Researcher: One loop glutamate takes hydrogen bonds from both chains of our antibody Fv. It belongs to the target, a CRM domain-containing protein from Scardovia.

The target sequence is: MTDFAQAPREDPTAGNPALPQDGFPQGDTASSPAPHLEPGRVRKPLTKSQIKSLRTLAQPLKPLVIIGKNNVTDAVANQVDQTLEGRELVKVQVLGESDVSSAEAAAALADRLHAAVISVMGKRAVLYRRSRRNDIDHIRLGV

The starting antibody is: VH: EVQLQESGPSLVKPSQTLSLTCSVTGDSVTNGLWSWIRKFPGNKLEYMGYINFDGSTYYHPSLKSRISITRDTSKNQHYLQLSSVTTEDTATYYCANTLDGYWGEGTLVTVSA VL: DIVLTQSPATLSVTPGDSVSLSCRASQSVSDYLHWYQQKSHESPRLLIKYASELESGIPSRFSGSGSGTDFTLSINSVETEDFGMYFCQQLQSNPYTFGGGTKLEIK

Co-folded model of the target and the binder:
Amino acid sequence: MTDFAQAPREDPTAGNPALPQDGFPQGDTASSPAPHLEPGRVRKPLTKSQIKSLRTLAQPLKPLVIIGKNNVTDAVANQVDQTLEGRELVKVQVLGESDVSSAEAAAALADRLHAAVISVMGKRAVLYRRSRRNDIDHIRLGV
Amino acid sequence: EVQLQESGPSLVKPSQTLSLTCSVTGDSVTNGLWSWIRKFPGNKLEYMGYINFDGSTYYHPSLKSRISITRDTSKNQHYLQLSSVTTEDTATYYCANTLDGYWGEGTLVTVSA
Amino acid sequence: DIVLTQSPATLSVTPGDSVSLSCRASQSVSDYLHWYQQKSHESPRLLIKYASELESGIPSRFSGSGSGTDFTLSINSVETEDFGMYFCQQLQSNPYTFGGGTKLEIK
Repeated sequence: MTDFAQAPREDPTAGNPALPQDGFPQGDTASSPAPHLEPGRVRKPLTKSQIKSLRTLAQPLKPLVIIGKNNVTDAVANQVDQTLEGRELVKVQVLGESDVSSAEAAAALADRLHAAVISVMGKRAVLYRRSRRNDIDHIRLGV
Repeated sequence: EVQLQESGPSLVKPSQTLSLTCSVTGDSVTNGLWSWIRKFPGNKLEYMGYINFDGSTYYHPSLKSRISITRDTSKNQHYLQLSSVTTEDTATYYCANTLDGYWGEGTLVTVSA
Repeated sequence: DIVLTQSPATLSVTPGDSVSLSCRASQSVSDYLHWYQQKSHESPRLLIKYASELESGIPSRFSGSGSGTDFTLSINSVETEDFGMYFCQQLQSNPYTFGGGTKLEIK
């Protein structure tokens, strides 16, 4: 029996439904291109107060990303990623022909993009991720 | 505020191609889902098709052989082309984002010899 | 195609009356149904999304209910600006379709 020391640690976000543990998917250090964790990205779970504040900010948002019959595609994920880096909040919507619910789409996007699901309501969901950009007005999360 | 405005000819001859432009301000055509709808005499509405944020399109099956919806993201516009028109294509044409409830003012297109 | 049948075709009322407009789908559209108002020479105005969500800026006298195949738009105490055409639209499956409309007119 070969030693399965190769069994890499499961993505730490699998057991934490509130938030991904870190930003970019998994990152080993510079000794390899790190698929698990981007260097310097550390995330703490959002508090209930922070989630409530983000929900208030998200109420007037329009769904920018529309998920159709092809479900969560690379195009969907890329647009969500770009919007999170520019605005830190994004509303997505699923169409009736999609095979995924808004909750399922949001969970998949949050896991892939290391974002937080802020709300799921009807056919829409809201994702949050703090941007690494220094040229935008970051959303202020109080306590 | 999001605003949509249709432009194009008000009179088109049978067998020609109807070409309309939707100019969008206050939002990007790369956000959301952008539609063309027409209203016939007698107040009947038909959903013609859409272009999604990623450039993918859907067309009503009855129009599929004659319709094209495209966009120019640098001009923030999307377009309707409907070929081989007949007098039955006479309608008021709207561009819209119906998921968010934004409609243009509409433009009447008459197909007449 | 999913057919939406609106009834009545015309409804004549006096301001202050409360009314209900019906939209019935030929097959389930779940809650993927919008309600629009359209006055003469104007664009459609979204009133209700997804059967029951009141659109921002729409007076609270408007409400929507139903799911599946049977939907209702209610107007509590009709005002003079409410007269016009009302349409339902399903967004459950392509092609998306509209109802034939209900004309709300002054008695």

Modeller: Every structure and effect on binding here is a prediction model's presumably reasonable guess, not a measurement. Numbering is sequential along each chain. Antibody residues are marked heavy or light; other numbered residues are the target's.

Researcher: Round one is heavy p.Tyr50Arg, replacing a tyrosine that hydrogen-bonds to that glutamate, Glu97. What happens?

Modeller: Predicted affinity decreases sharply, and no reliable binding mode emerges. Arginine complements the charge, so the ring's shape may be what is missed.

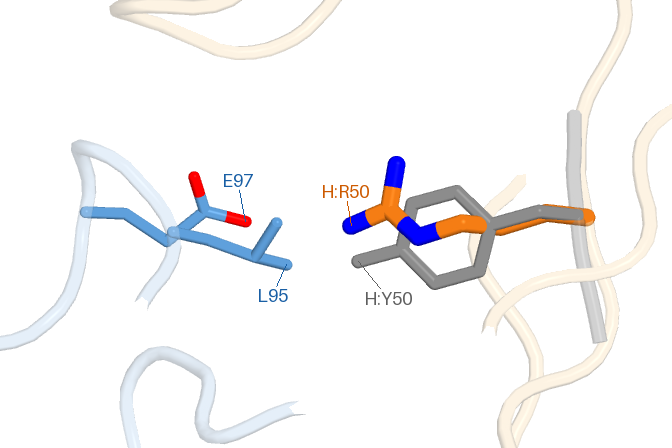
Heavy p.Tyr50Arg is overlaid on the earlier pose, old side chain gray and new orange, with target Leu95 and Glu97 blue. Dashes in these pictures mark polar contacts in a single prediction; the description keeps to bonds found in a majority of the models.

Researcher: What about heavy p.Asp54Met, where the aspartate grazes Ala75 on the target's helix?

Modeller: The calculation strongly disfavors it and cannot place the antibody with confidence. So slight a contact does not explain the loss.

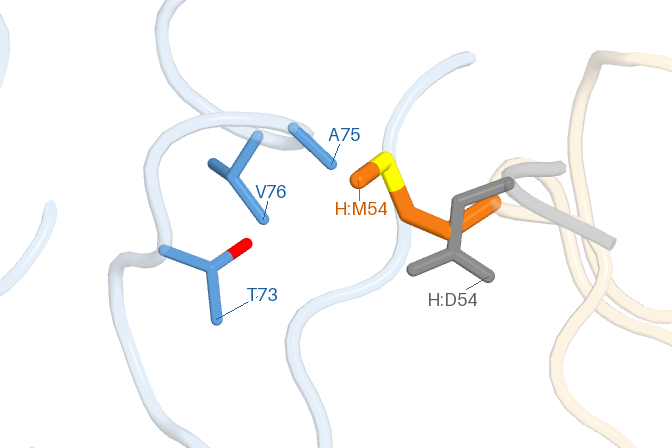
Heavy p.Asp54Met is overlaid on the earlier pose beside target Thr73, Ala75 and Val76.

Researcher: In CDR-L3, light p.Leu91Ala shortens a leucine that just reaches Gly96. How does it fare?

Modeller: Predicted affinity increases, making this the baseline. Alanine brushes Gly96 and Glu97. A smaller residue may let the loop settle, though the contacts reveal little.

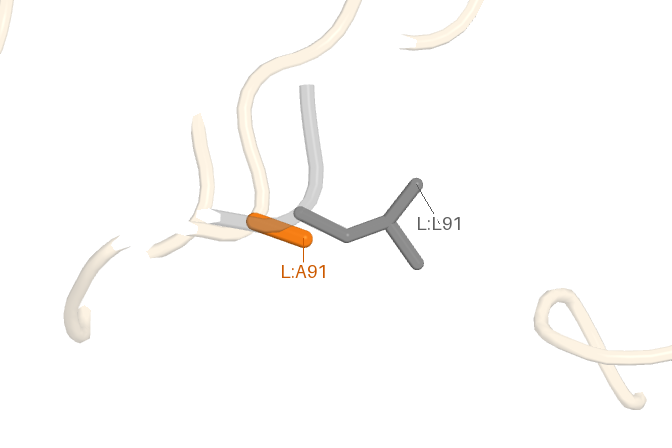
Light p.Leu91Ala is shown with no target residue close enough to draw.

Researcher: In CDR-H2, heavy p.Asn52Ile removes a hydrogen bond to the Ile66 backbone. The result?

Modeller: Predicted affinity is about unchanged, so the baseline stays. Isoleucine rests against Ile66. Arg124 gains bonds to heavy Leu99 and heavy Asp100 but loses light Glu53, while heavy Tyr50 releases Glu97 and heavy Leu99 leaves Ile66. Gains and losses may cancel.

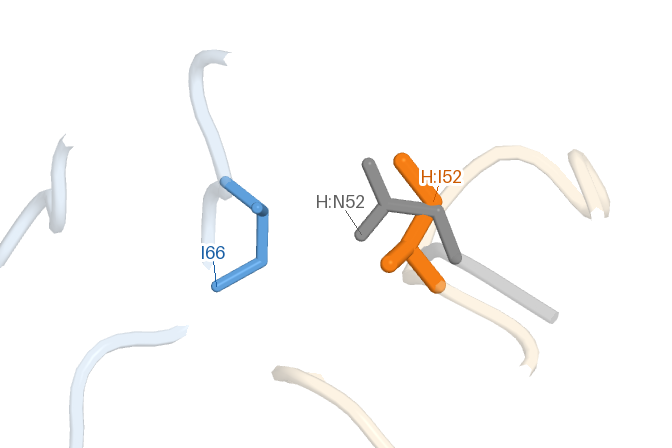
Heavy p.Asn52Ile appears beside target Ile66.

Researcher: And heavy p.Leu99Phe, whose CDR-H3 leucine lies against Ile66 and Leu95?

Modeller: It is heavily disfavored by the calculation. Phenylalanine meets Gln93 instead, the antibody shifts, and heavy Leu33 loses Leu95. The ring probably fits this hydrophobic patch poorly.

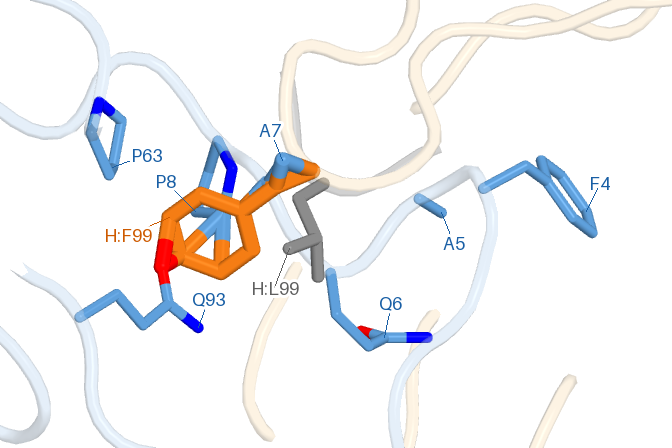
Heavy p.Leu99Phe is shown with the old binder overlaid on the new pose, near target Phe4 through Pro8, Pro63 and Gln93.

Researcher: Heavy p.Phe53Val replaces a CDR-H2 ring touching Val65, Ile66, Val76 and Gln79. What follows?

Modeller: A large decrease in predicted affinity, with no dependable pose. Valine is hydrophobic too, but presumably too short to span strand and helix.

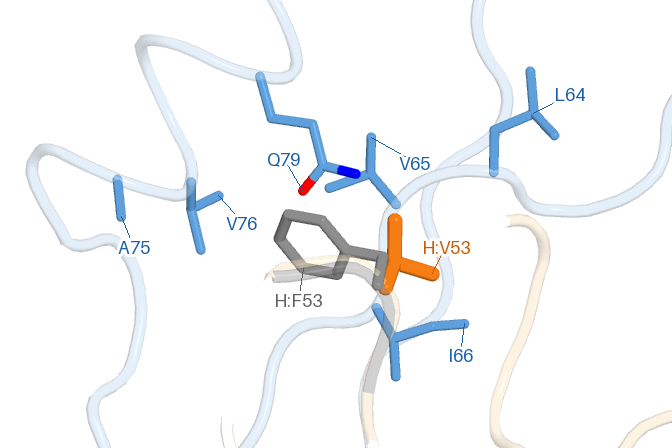
Heavy p.Phe53Val appears among target Leu64, Val65, Ile66, Ala75, Val76 and Gln79.

Researcher: How does heavy p.Asn52Leu do, replacing the asparagine bonded to Ile66's backbone?

Modeller: Predicted affinity decreases steeply. Leucine contacts Ile66, but heavy Leu33 no longer does, and hydrogen bonds from heavy Tyr50 to Glu97 and light Gln92 to Gly96 disappear. Since isoleucine is tolerated, shape seems to matter more than hydrophobicity.

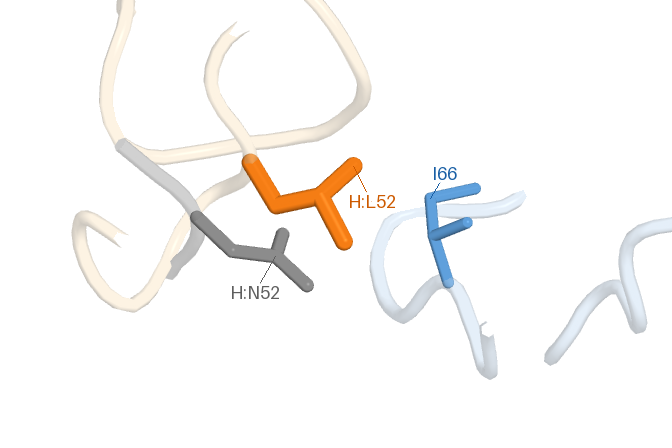
Heavy p.Asn52Leu is drawn with target Ile66.

Researcher: In CDR-L1, light p.Tyr32Asn changes a tyrosine lying across Leu95, Gly96 and Lys123. Its effect?

Modeller: The calculation disfavors it. Asparagine only skims Lys123, and the pose moves. Light Tyr50 picks up Arg124, but heavy Leu99 loses Leu95, light Asp31 its salt bridge, and light Gln92 its Gly96 bond. The broad ring likely steadies its neighbours.

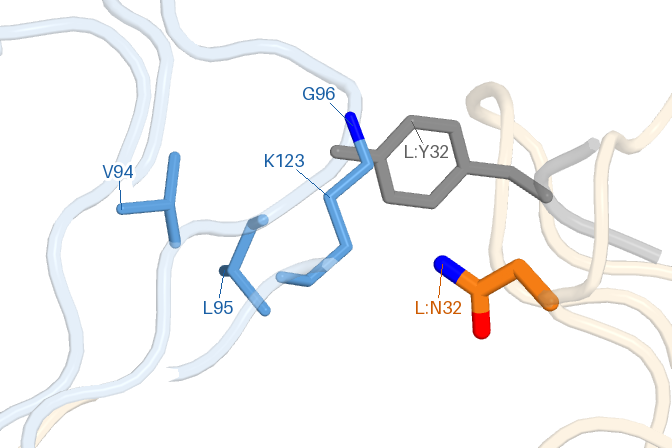
Light p.Tyr32Asn appears with target Val94, Leu95, Gly96 and Lys123.

Researcher: What of heavy p.Asn52Thr, at the hydrogen bond to Ile66's backbone?

Modeller: Predicted affinity decreases. Threonine leans on Ile66 without that bond, and the antibody repositions. CDR-H3 gains contacts with Pro63 and Arg124, while salt bridges from heavy Asp27 to Lys62 and light Glu53 to Arg124 break. The new packing apparently fails to compensate.

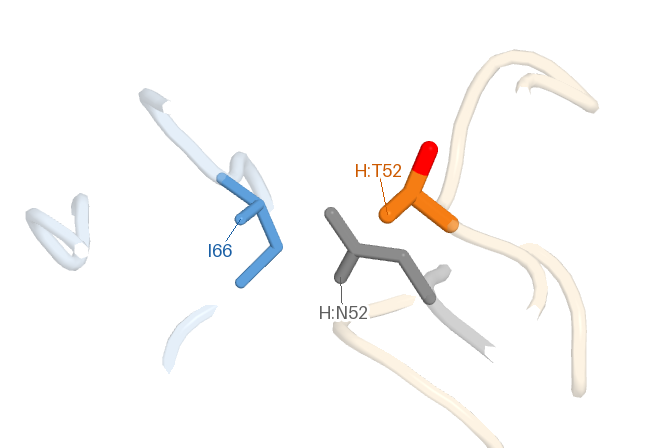
Heavy p.Asn52Thr sits beside target Ile66.

Researcher: Light p.Tyr50Phe alters a CDR-L2 tyrosine that hydrogen-bonds to Gln93 and touches Lys123. What is predicted?

Modeller: Essentially the same computed affinity, and the baseline stands. In a shifted pose, phenylalanine contacts Gln93, Lys123 and Arg124, and light Tyr32 bonds to Val94's backbone. The hydroxyl looks dispensable.

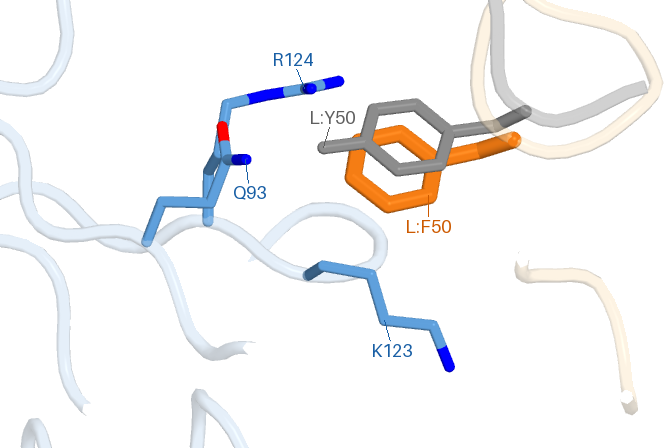
Light p.Tyr50Phe is shown with target Gln93, Lys123 and Arg124.

Researcher: And heavy p.Tyr58Lys, where the CDR-H2 tyrosine rests on Lys69?

Modeller: The calculation is indifferent, so the mutation is not kept. Lysine finds no lasting partner, the pose shifts, and heavy Tyr102 bonds to Lys62 while heavy Tyr50 loses its Glu97 bond. The position seems peripheral.

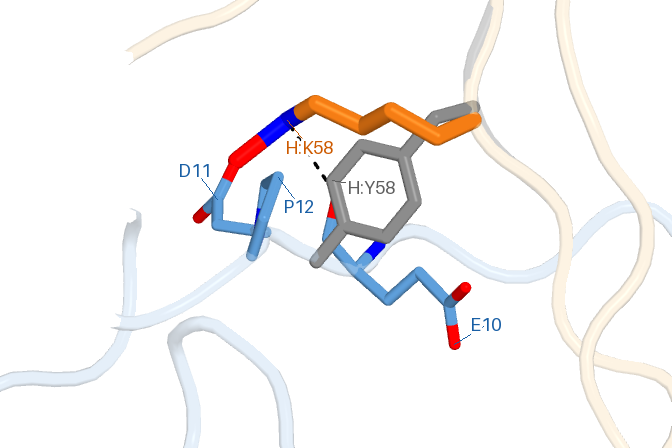
Heavy p.Tyr58Lys is shown with the old binder overlaid on the new pose, near target Glu10, Asp11 and Pro12.

Researcher: Heavy p.Leu99Arg replaces the leucine against Ile66 and Leu95. How does that round go?

Modeller: Predicted affinity decreases greatly, leaving no trustworthy pose. Burying a long, charged side chain against hydrophobic residues is probably costly.

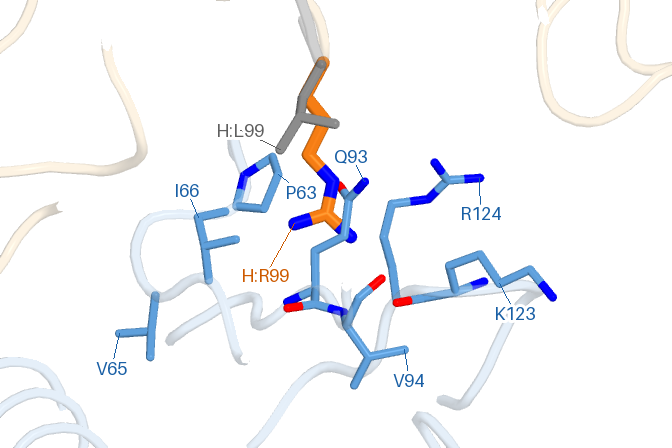
Heavy p.Leu99Arg is overlaid on the earlier pose among target residues including Val65, Ile66, Gln93 and Arg124.

Researcher: In light p.Gln92Lys, the CDR-L3 glutamine bonds to Gly96's backbone and pairs backbone to backbone with Glu97. The outcome?

Modeller: It is favored by the calculation and joins the baseline. Lysine keeps both bonds and adds packing against Gly96, although heavy Asp27 loses its salt bridge to Lys62. The closer fit, and perhaps positive charge near Glu97, may account for it.

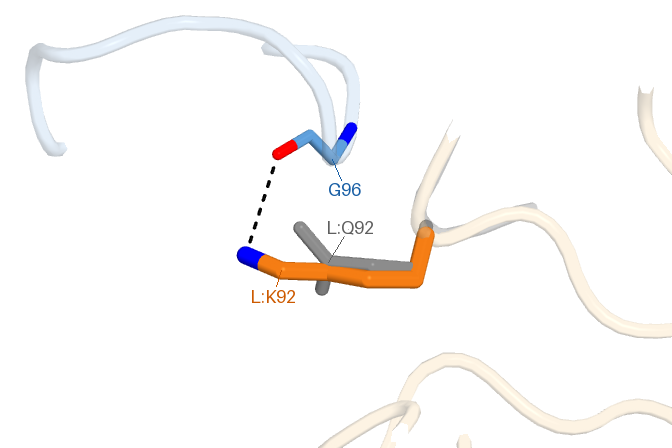
Light p.Gln92Lys appears beside target Gly96.

Researcher: What does light p.Tyr50Asp do, replacing the tyrosine that meets Gln93 and Lys123?

Modeller: Predicted affinity holds about level, and tyrosine stays. Aspartate loses the Gln93 bond and scarcely reaches Lys123. Either the ring contributes little, or negative charge near this basic patch offsets its removal.

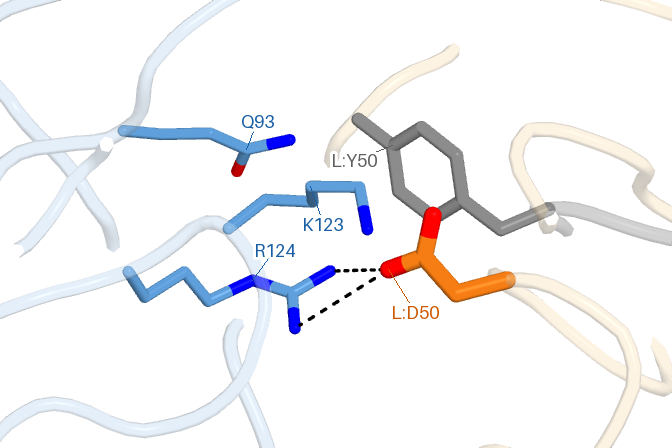
Light p.Tyr50Asp is drawn with target Gln93, Lys123 and Arg124.

Researcher: Heavy p.Asp100Glu lengthens a CDR-H3 aspartate that now touches Lys62 and forms a salt bridge with Arg124. What happens?

Modeller: Predicted affinity increases, and the mutation enters the baseline. Glutamate retains both contacts and also reaches Pro63. Its extra methylene plausibly adds packing while preserving the charge pair.

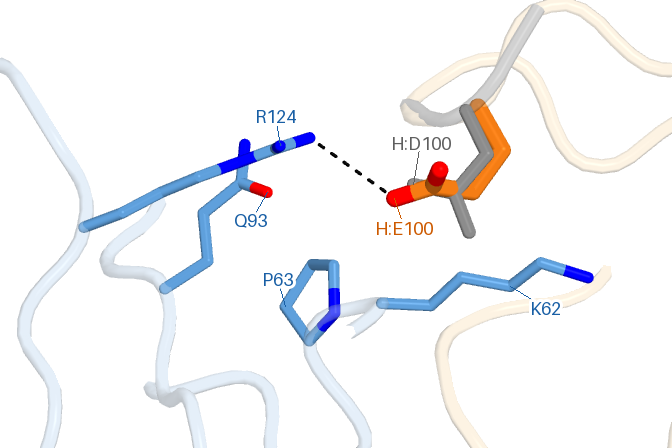
Heavy p.Asp100Glu appears with target Lys62, Pro63, Gln93 and Arg124.

Researcher: And heavy p.Asn52Gln, lengthening the amide that bonds to Ile66's backbone?

Modeller: This is disfavored by the calculation. Glutamine merely grazes Ile66 and Leu95, heavy Tyr50 loses its Glu97 bond, and heavy Phe53 leaves Ala75. The longer amide probably cannot line up with the backbone.

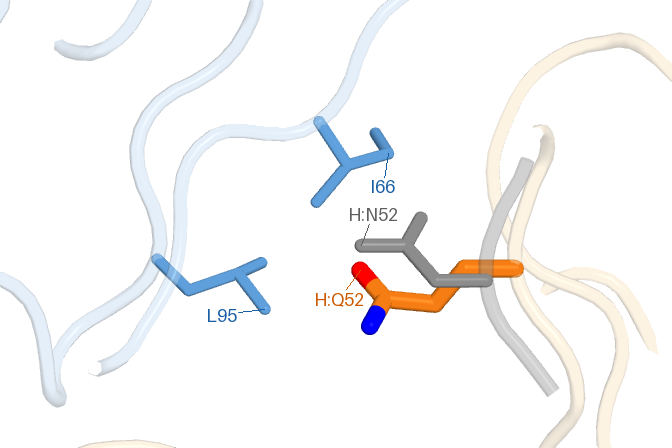
Heavy p.Asn52Gln is shown near target Ile66 and Leu95.

Researcher: Light p.Asp31Gly replaces a CDR-L1 aspartate salt-bridged to Lys123. How does it fare?

Modeller: Predicted affinity decreases sharply. Glycine makes no stable contact and the antibody shifts, though heavy Asp27 regains Lys62. Losing the charge pair is a likely cause, possibly alongside a looser loop.

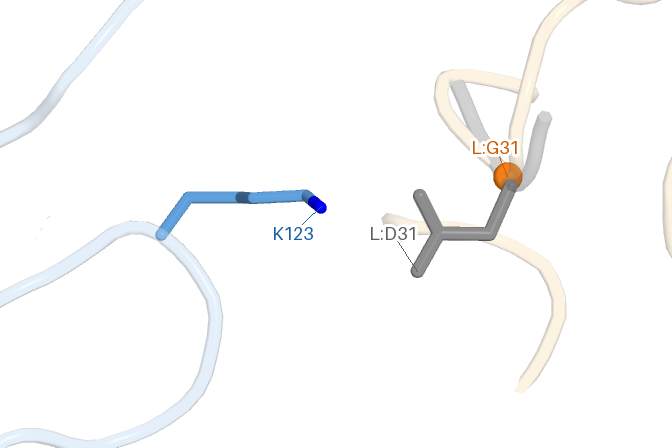
Light p.Asp31Gly is drawn beside target Lys123.

Researcher: Which design comes out best overall?

Modeller: The one carrying light p.Leu91Ala, light p.Gln92Lys and heavy p.Asp100Glu. The calculation strongly favors it over the start and models its interface confidently.

Its sequence is: VH: EVQLQESGPSLVKPSQTLSLTCSVTGDSVTNGLWSWIRKFPGNKLEYMGYINFDGSTYYHPSLKSRISITRDTSKNQHYLQLSSVTTEDTATYYCANTLEGYWGEGTLVTVSA VL: DIVLTQSPATLSVTPGDSVSLSCRASQSVSDYLHWYQQKSHESPRLLIKYASELESGIPSRFSGSGSGTDFTLSINSVETEDFGMYFCQQAKSNPYTFGGGTKLEIK

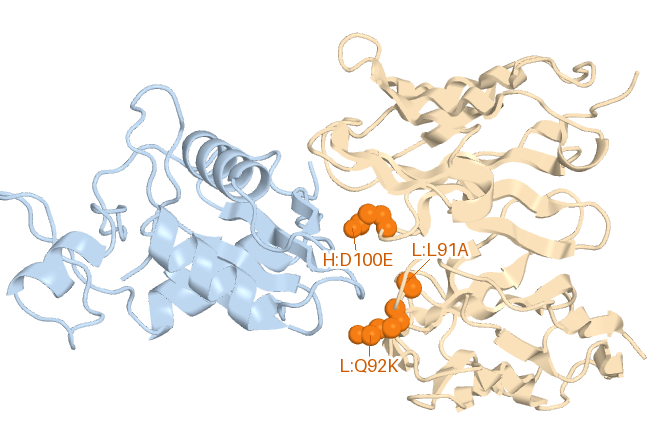
The final complex shows the target pale blue and the binder pale orange, with side chains that differ from the start as orange spheres.

Researcher: What does this target want from a binder?

Modeller: The predictions favor a closely fitted hydrophobic centre: an aromatic ring at heavy Phe53 between strand and helix, with heavy Leu33 and heavy Leu99 over Ile66 and Leu95. Beside them, the short amide of heavy Asn52 suits Ile66's backbone; of the replacements tried, only isoleucine matches it.

Around that centre, they favor acids facing the target's bases: light Asp31 for Lys123, and the longer heavy Glu100 for Arg124. Along the loop from Leu95 to Glu97, they prefer rings at heavy Tyr50 and light Tyr32, a small light Ala91, and a long, positive light Lys92. Light Tyr50 and heavy Tyr58 appear more forgiving.

They argue against a ring or positive charge replacing heavy Leu99, shrinking heavy Phe53 or light Tyr32, removing the acid of light Asp31, and methionine replacing heavy Asp54. Opposite charge alone is no guarantee, as arginine replacing heavy Tyr50 suggests: the side chain probably has to fit as well.